# Fitting a helical minibinder to tRNA-specific adenosine deaminase

How can a small helical protein cover greasy side chains while satisfying the polar groups beside them? Burying hydrocarbon is generally favorable, but a backbone amide or a charge stripped of water needs a new partner. This site on tRNA-specific adenosine deaminase from Pseudomonadota presents both kinds of surface, where strands lie beside the end of a helix.

The target sequence is: MPKSDGFMDAALTEARLAAAQGEVPVGAVLVMDGQIIARSGNLTRTKNDVTAHAEIAVIRAAAGVLGQERLSGADLYVTLEPCTMCAAAISFARIRRLYYGAGDPKGGAVENGVRFFAQPSCHHAPDVYSGLGEREAADILTGFFRSRRD

The starting binder is: DAGLFDRMSADEAVDLIAERFHEAMGDDPRAAELAARYRDEFAQFLRENPGSEKAILIALSALYDHRDASEEELRRVLREGLEESRRRRR

Backbone model:
């Protein structure tokens, strides 16, 4: 069974696959009972859907495969700090633990920005762990954006 | 509530889980192959343990993690995954 480092490694793999497809290289995996039950990278360009972030994709896929809307007891690993939209989805899905890699001072909403889980309107907050695989996550993002400069 | 699978035969439930797992694993054909390979074992387990669709998913996920292993190892993973699910709190 992979340890928690292995789950972030799987999320980093999804980020690299997303980069190869021309997506912003963010990857996520959803873990239940020690097993990955959904994995995805960012799909906004592929699906022409601004909401198709890696976190949303794995939440939707996991709910579908479990046949239920709530993912109580699930852990989410994502390579970049969730934005406000994804933080809200994580809360609605009742995610138990959130692990993220690189912080996002501009778009993040967990430790940065609105800090969604600290807001009165947030009725469920996961336990949050940051910095797992942070350097590799940041390097993937930096390399992607540098390669696309005019 | 938990009713998605309640109106299905064991075989139908396993097939739906396999389809959704394939999608959840990024359409990796090896996810579909593993689900098909052990379909009968999953269906029999579900007949013997009604309402245990989550156990099928967890065992399938463990098989997928070991997808490059030998058939002997895959059957051990299957057996252990289903046994662990029975031991977990319900």
């Amino acid at each position: 069974m992979p340890k928690s480092d292995g789950f972030m490694d799987a999320a980093l793999t999804e980020a690299r696959l997303a980069a190869a497809q021309g997506e912003v290289p963010v990857g996520a995996v959803l873990v239940m009972d020690g097993q990955i039950i959904a994995r995805s990278g960012n799909l906004t360009r592929t699906k022409n859907d601004v909401t198709a972030h890696a976190e949303i994709a794995v939440i939707r896929a996991a709910a579908g495969v479990l046949g239920q809307e709530r993912l109580s007891g699930a852990d989410l690993y994502v390579t970049l700090e969730p934005c406000t939209m994804c933080a809200a989805a994580i809360s609605f899905a009742r995610i138990r633990r959130l692990y993220y890699g690189a912080g996002d001072p501009k778009g993040g909403a967990v430790e940065n920005g609105v800090r969604f889980f600290a807001q009165p309107s947030c009725h469920h907050a996961p336990d949050v762990y940051s910095g797992l695989g942070e350097r590799e996550a940041a390097d993937i993002l930096t390399g992607f954006f540098r390669s696309r400069r005019d | 509530d938990a009713g998605l699978f309640d109106r299905m035969s064991a075989d139908e439930a396993v097939d739906l889980i396999a389809e959704r797992f394939h999608e959840a694993m990024g359409d990796d054909p090896r996810a579909a192959e593993l689900a098909a390979r052990y379909r009968d074992e999953f269906a029999q387990f579900l007949r013997e343990n009604p309402g245990s669709e989550k156990a099928i998913l967890i065992a399938l996920s463990a098989l997928y993690d070991h997808r490059d292993a030998s058939e002997e190892e895959l059957r051990r993973v299957l057996r252990e995954g289903l046994e662990e699910s029975r031991r977990r709190r319900r």

All structures here, and all verdicts on whether a swap helps, harms or leaves binding alone, are computed rather than measured. Each trial modifies the best design so far, called the current lead.

## Helix 4 and the hydrophobic patch

What happens when F5Y/L57G adds a hydroxyl in the binder's helix 1 and removes a side chain from helix 4?

Prediction: The pair comes out behind. In the current lead, L57 rests against target I37, V65 and L66, while F5 grazes target V65, L66 and G67. The variant cannot be placed reliably. Losing leucine's hydrophobic cover is a plausible cause, though this trial cannot separate the swaps.

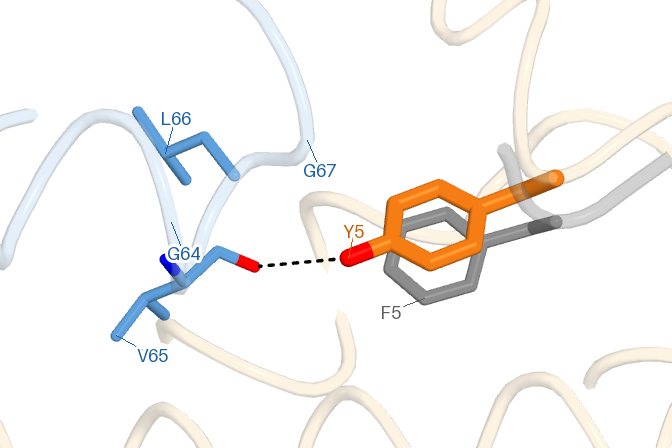
F5Y is shown near target V65, L66 and G67, with the old side chain gray, the new one orange and target residues blue. The close-ups each come from a single predicted structure, whose polar contacts are dashed; some don't hold up in repeat predictions, and the text doesn't count them.

Can a small polar residue serve here, as in L57S?

Prediction: This is a far poorer predicted binder, with no dependable docking arrangement. Serine probably leaves target I37, V65 and L66 uncovered, and their hydrocarbon side chains offer its hydroxyl no partner.

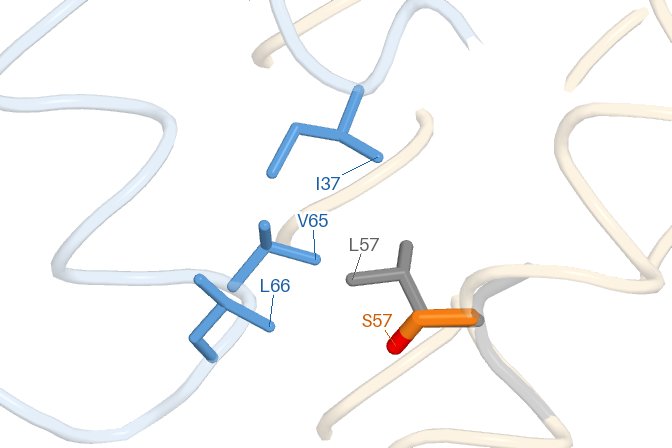
L57S is overlaid on the earlier design's pose beside target I37, V65 and L66.

What about an aromatic ring, with L57Y?

Prediction: The swap is expected to destabilize the complex severely, and its placement is uncertain. Tyrosine supplies plenty of carbon, but its broad, rigid ring may not fit where leucine does.

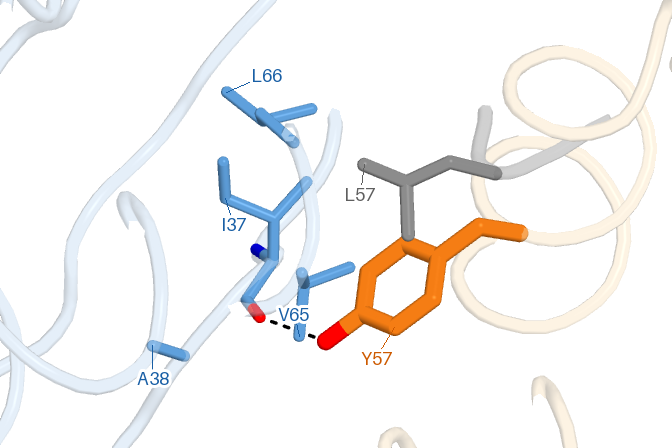
L57Y appears with target I37, A38, V65 and L66.

How does flexible methionine fare alongside swaps in helix 2, in R20H/F21M/L57M?

Prediction: The combination falls far behind. Besides L57, it replaces R20, which hydrogen-bonds to the backbone of target G64 and leans on G64 and V65, and F21, which brushes target I36 and V65. No trustworthy pose emerges, and no single swap can be blamed.

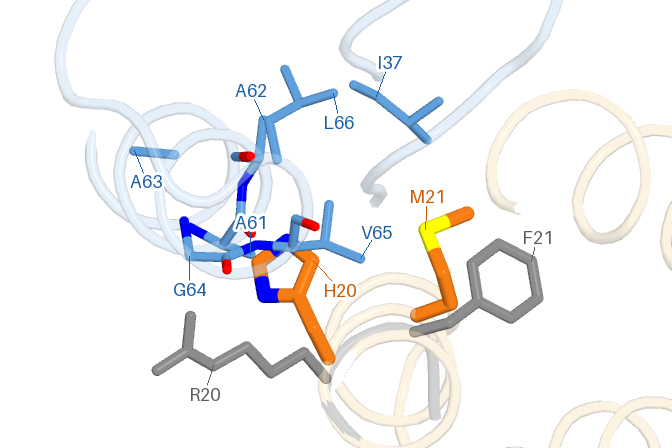
R20H/F21M is laid onto the earlier design's pose near target I37, G64, V65 and L66.

## Helices 1 and 2 and the neighboring surface

What does R20L do by itself?

Prediction: Modelled binding is much poorer, and the binder finds no clear position. Leucine is hydrophobic, like arginine's stalk, but its side chain cannot donate a hydrogen bond to target G64. Carbonyls near a helix end often lack partners, which may explain why arginine suits this spot.

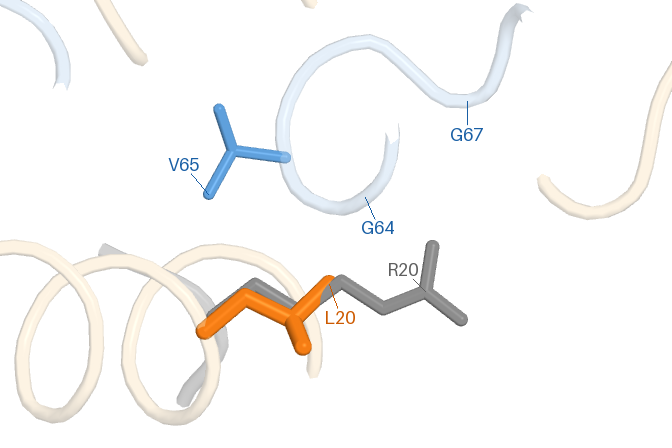
R20L is drawn beside target G64, V65 and G67.

Does putting proline into helix 2 with A10P make a difference?

Prediction: A10P comes out ahead and enters the current lead. Neither residue touches the target consistently, so contacts do not explain the gain. Proline restricts the backbone and might help organize the start of the helix.

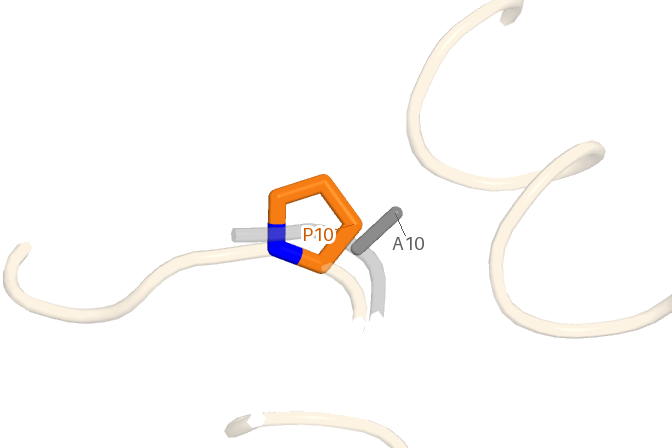
A10P is shown with no target residue close enough to draw.

What if L4R places a charge on helix 1?

Prediction: The variant is a poorer predicted binder. L4 lies against target G67, whereas arginine makes no lasting contact, and binder I58 also loses its contact with target D33. Glycine offers no charge to pair with, so a nonpolar neighbor may suit it better.

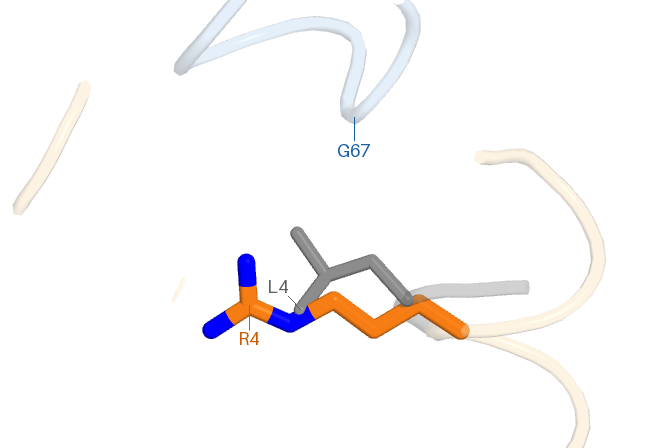
L4R appears near target G67.

Can a ring stand in for arginine, as in R20F?

Prediction: R20F lands far behind, without a reliable pose. Like leucine, phenylalanine has no side-chain donor for the backbone of target G64, strengthening the inference that hydrophobic contact alone is insufficient here.

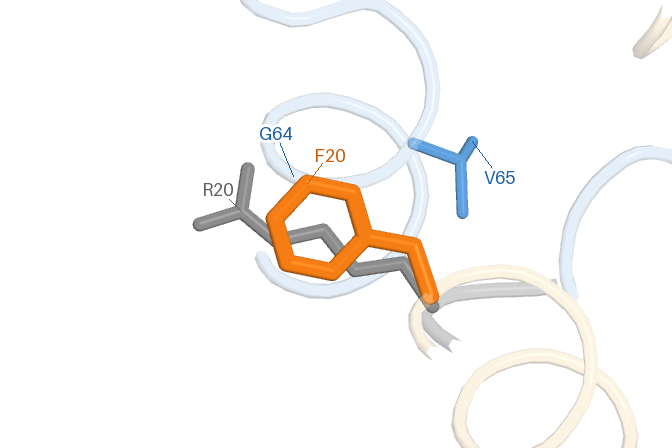
R20F is shown with target G64 and V65.

What follows from shortening side chains in helices 1 and 4 with F5T/K54G?

Prediction: The complex is expected to be greatly destabilized. In the current lead, F5 meets target L66 and G67, while K54 lies along target M32 and forms a salt bridge with D33. The variant's placement is unresolved, and losing the ring, the lysine or both could be responsible.

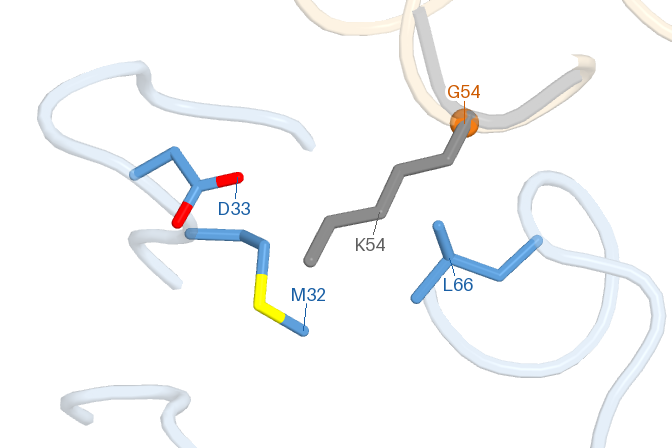
K54G is superimposed on the earlier design's pose near target M32, D33 and L66.

How does the interface respond to a little extra bulk from A24V?

Prediction: A24V is a much poorer predicted binder. A24 sits against target A38, and its backbone hydrogen-bonds to that of target R39. The variant docks unconvincingly, perhaps because branched valine prevents so close an approach.

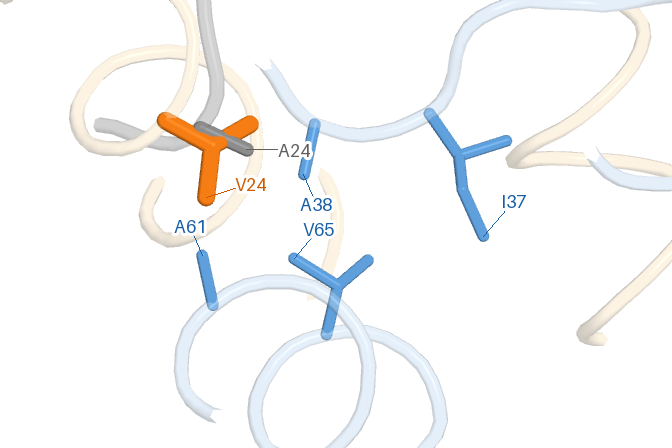
A24V is drawn among target I37, A38, A61 and V65.

## The binder's loops and helix 4

What does G26Q/I58L do, adding a side chain to a loop and reshaping one in helix 4?

Prediction: The pair is expected to stabilize the complex and is carried forward. G26 only skims target R39, but glutamine hydrogen-bonds to its backbone and nestles against R39 and S40. L58 keeps isoleucine's contacts with target D33 and Q35, though here it misses M32. Glutamine's reach is an appealing explanation, but its contribution is not isolated.

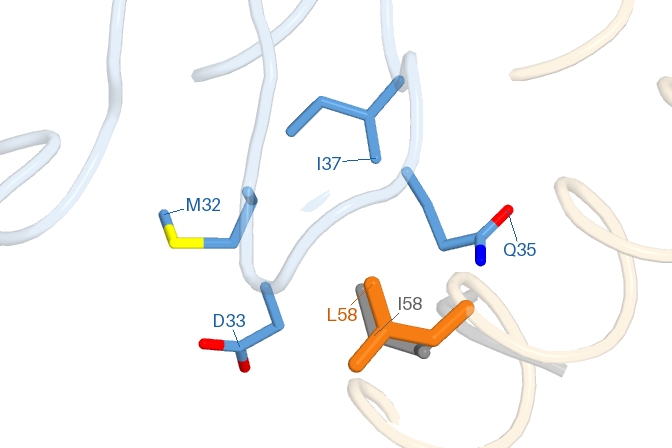
I58L appears with target M32, D33, Q35 and I37.

Does moving a side-chain branch matter, as in L57I?

Prediction: Isoleucine comes out ahead and joins the current lead. It touches target I37, V65 and L66 just as leucine does, so the identity of its partners does not explain the gain. Its shape may simply fit them more closely.

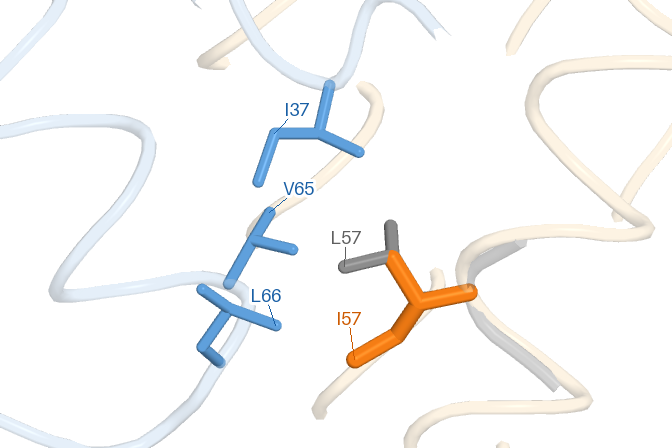
L57I is shown against target I37, V65 and L66.

What about neutralizing the binder's first side chain with D1Q?

Prediction: Computed binding is essentially unchanged, and the current lead keeps D1. Neither residue engages the target persistently, consistent with a position outside the interface.

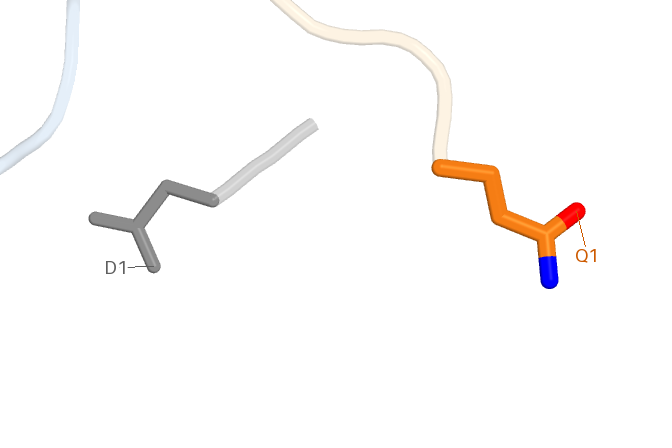
D1Q is shown with the old binder laid onto the new pose and no target residue near enough to draw.

How does the loop respond to Q26Y?

Prediction: The swap falls far behind. Tyrosine hydrogen-bonds to target Q21 and touches L43, but gives up glutamine's bond to the target R39 backbone and its contacts with R39 and S40. The new interactions apparently do not repay the loss.

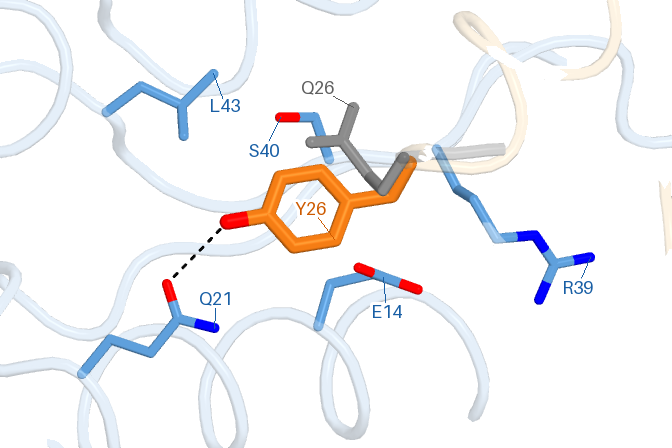
Q26Y is drawn with target Q21, R39, S40 and L43.

## The target's helix end and strands

What is the combined effect of F5Y/E41D/S61A?

Prediction: This is a better predicted binder, and all three swaps are kept. Where F5 rests on target L66, Y5 hydrogen-bonds to the backbone of target V65. Binder A61 still touches target Q35 but lacks serine's hydrogen bonds to Q35 and the I36 backbone. Binder position 41, in helix 3, has no regular target partner either way. Credit cannot be divided, but the result suggests that L57G was the liability when F5Y first appeared.

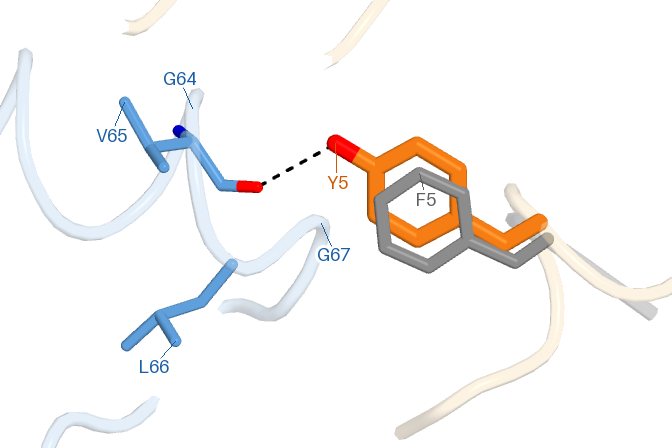
F5Y appears beside target G64, V65, L66 and G67.

What comes of A2S/D65E, which adds a hydroxyl near the binder's start and lengthens an acid in helix 4?

Prediction: The variant roughly ties with the current lead and is not adopted. Binder E65 forms a salt bridge with target R39 that D65 does not, while position 2 remains without a consistent partner. The cost of pulling charges away from water may offset their attraction.

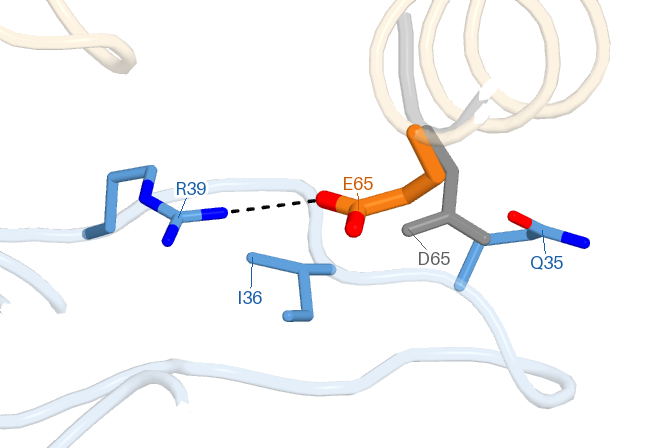
D65E is shown near target Q35, I36 and R39.

How does helix 2 fare with the more polar A24E/M25T?

Prediction: The pair is expected to destabilize the complex sharply. In the current lead, A24 fits closely against target A38 and R39, and M25 stretches across target I36 through R39. The variant has no credible pose. Glutamate may crowd the strand, and threonine may lack methionine's reach.

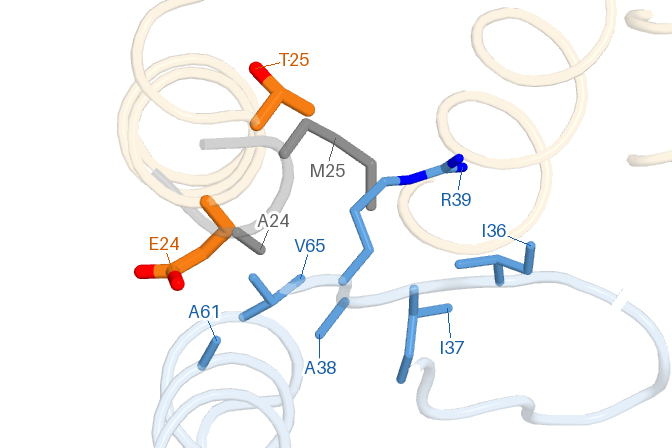
A24E/M25T is drawn with target I36, I37, A38 and R39.

What happens when Q26H/L58N offers different hydrogen-bonding groups?

Prediction: The variant comes out behind. H26 bonds to target E14, abandoning the R39 backbone and S40. N58 bonds to target D33 and touches Q35, whereas L58 in the current lead covers M32, D33 and Q35. Either exchange could cost more in packing than it gains in polar contact.

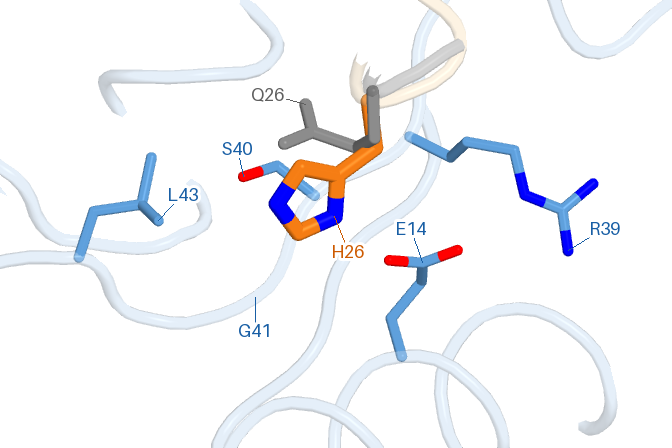
Q26H appears with target E14, R39, S40 and L43.

## The interface as a whole

The best design carries F5Y/A10P/G26Q/E41D/L57I/I58L/S61A. It is a far better predicted binder than the start, with a confidently modelled interface.

Its sequence is: DAGLYDRMSPDEAVDLIAERFHEAMQDDPRAAELAARYRDDFAQFLRENPGSEKAIILALAALYDHRDASEEELRRVLREGLEESRRRRR

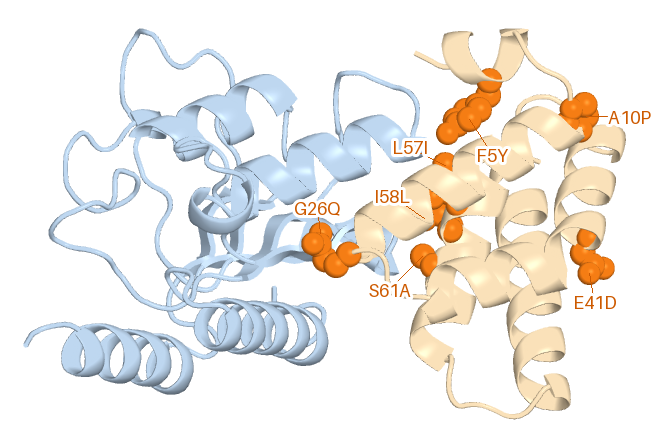
The final complex shows the target in pale blue, the binder in pale orange and side chains that differ from the start as orange spheres.

What, then, does this target want? On its I37, V65 and L66 patch, the predictions favor a branched aliphatic residue at binder position 57, with isoleucine ahead of leucine. At the target's helix end, they favor binder R20 bonding to the G64 backbone and binder L4 against G67. Binder Y5 reaches the target V65 backbone, although its support comes only from a combination of swaps.

Along the target's strands, the favored binder has small A24 for close backbone approach, long nonpolar M25, and Q26 bonding to the target R39 backbone. Binder K54 pairs with target D33, while binder L58, A61 and A62 meet target Q35. The separate contributions of these helix 4 residues, and of M25, remain untested. Away from the interface, P10 is favored too.

The predictions argue against serine or tyrosine at binder position 57, purely hydrophobic residues at 20, added bulk at 24, tyrosine at 26 and arginine at 4. A new hydrogen bond or salt bridge does not by itself ensure better predicted binding, especially when it displaces a close fit.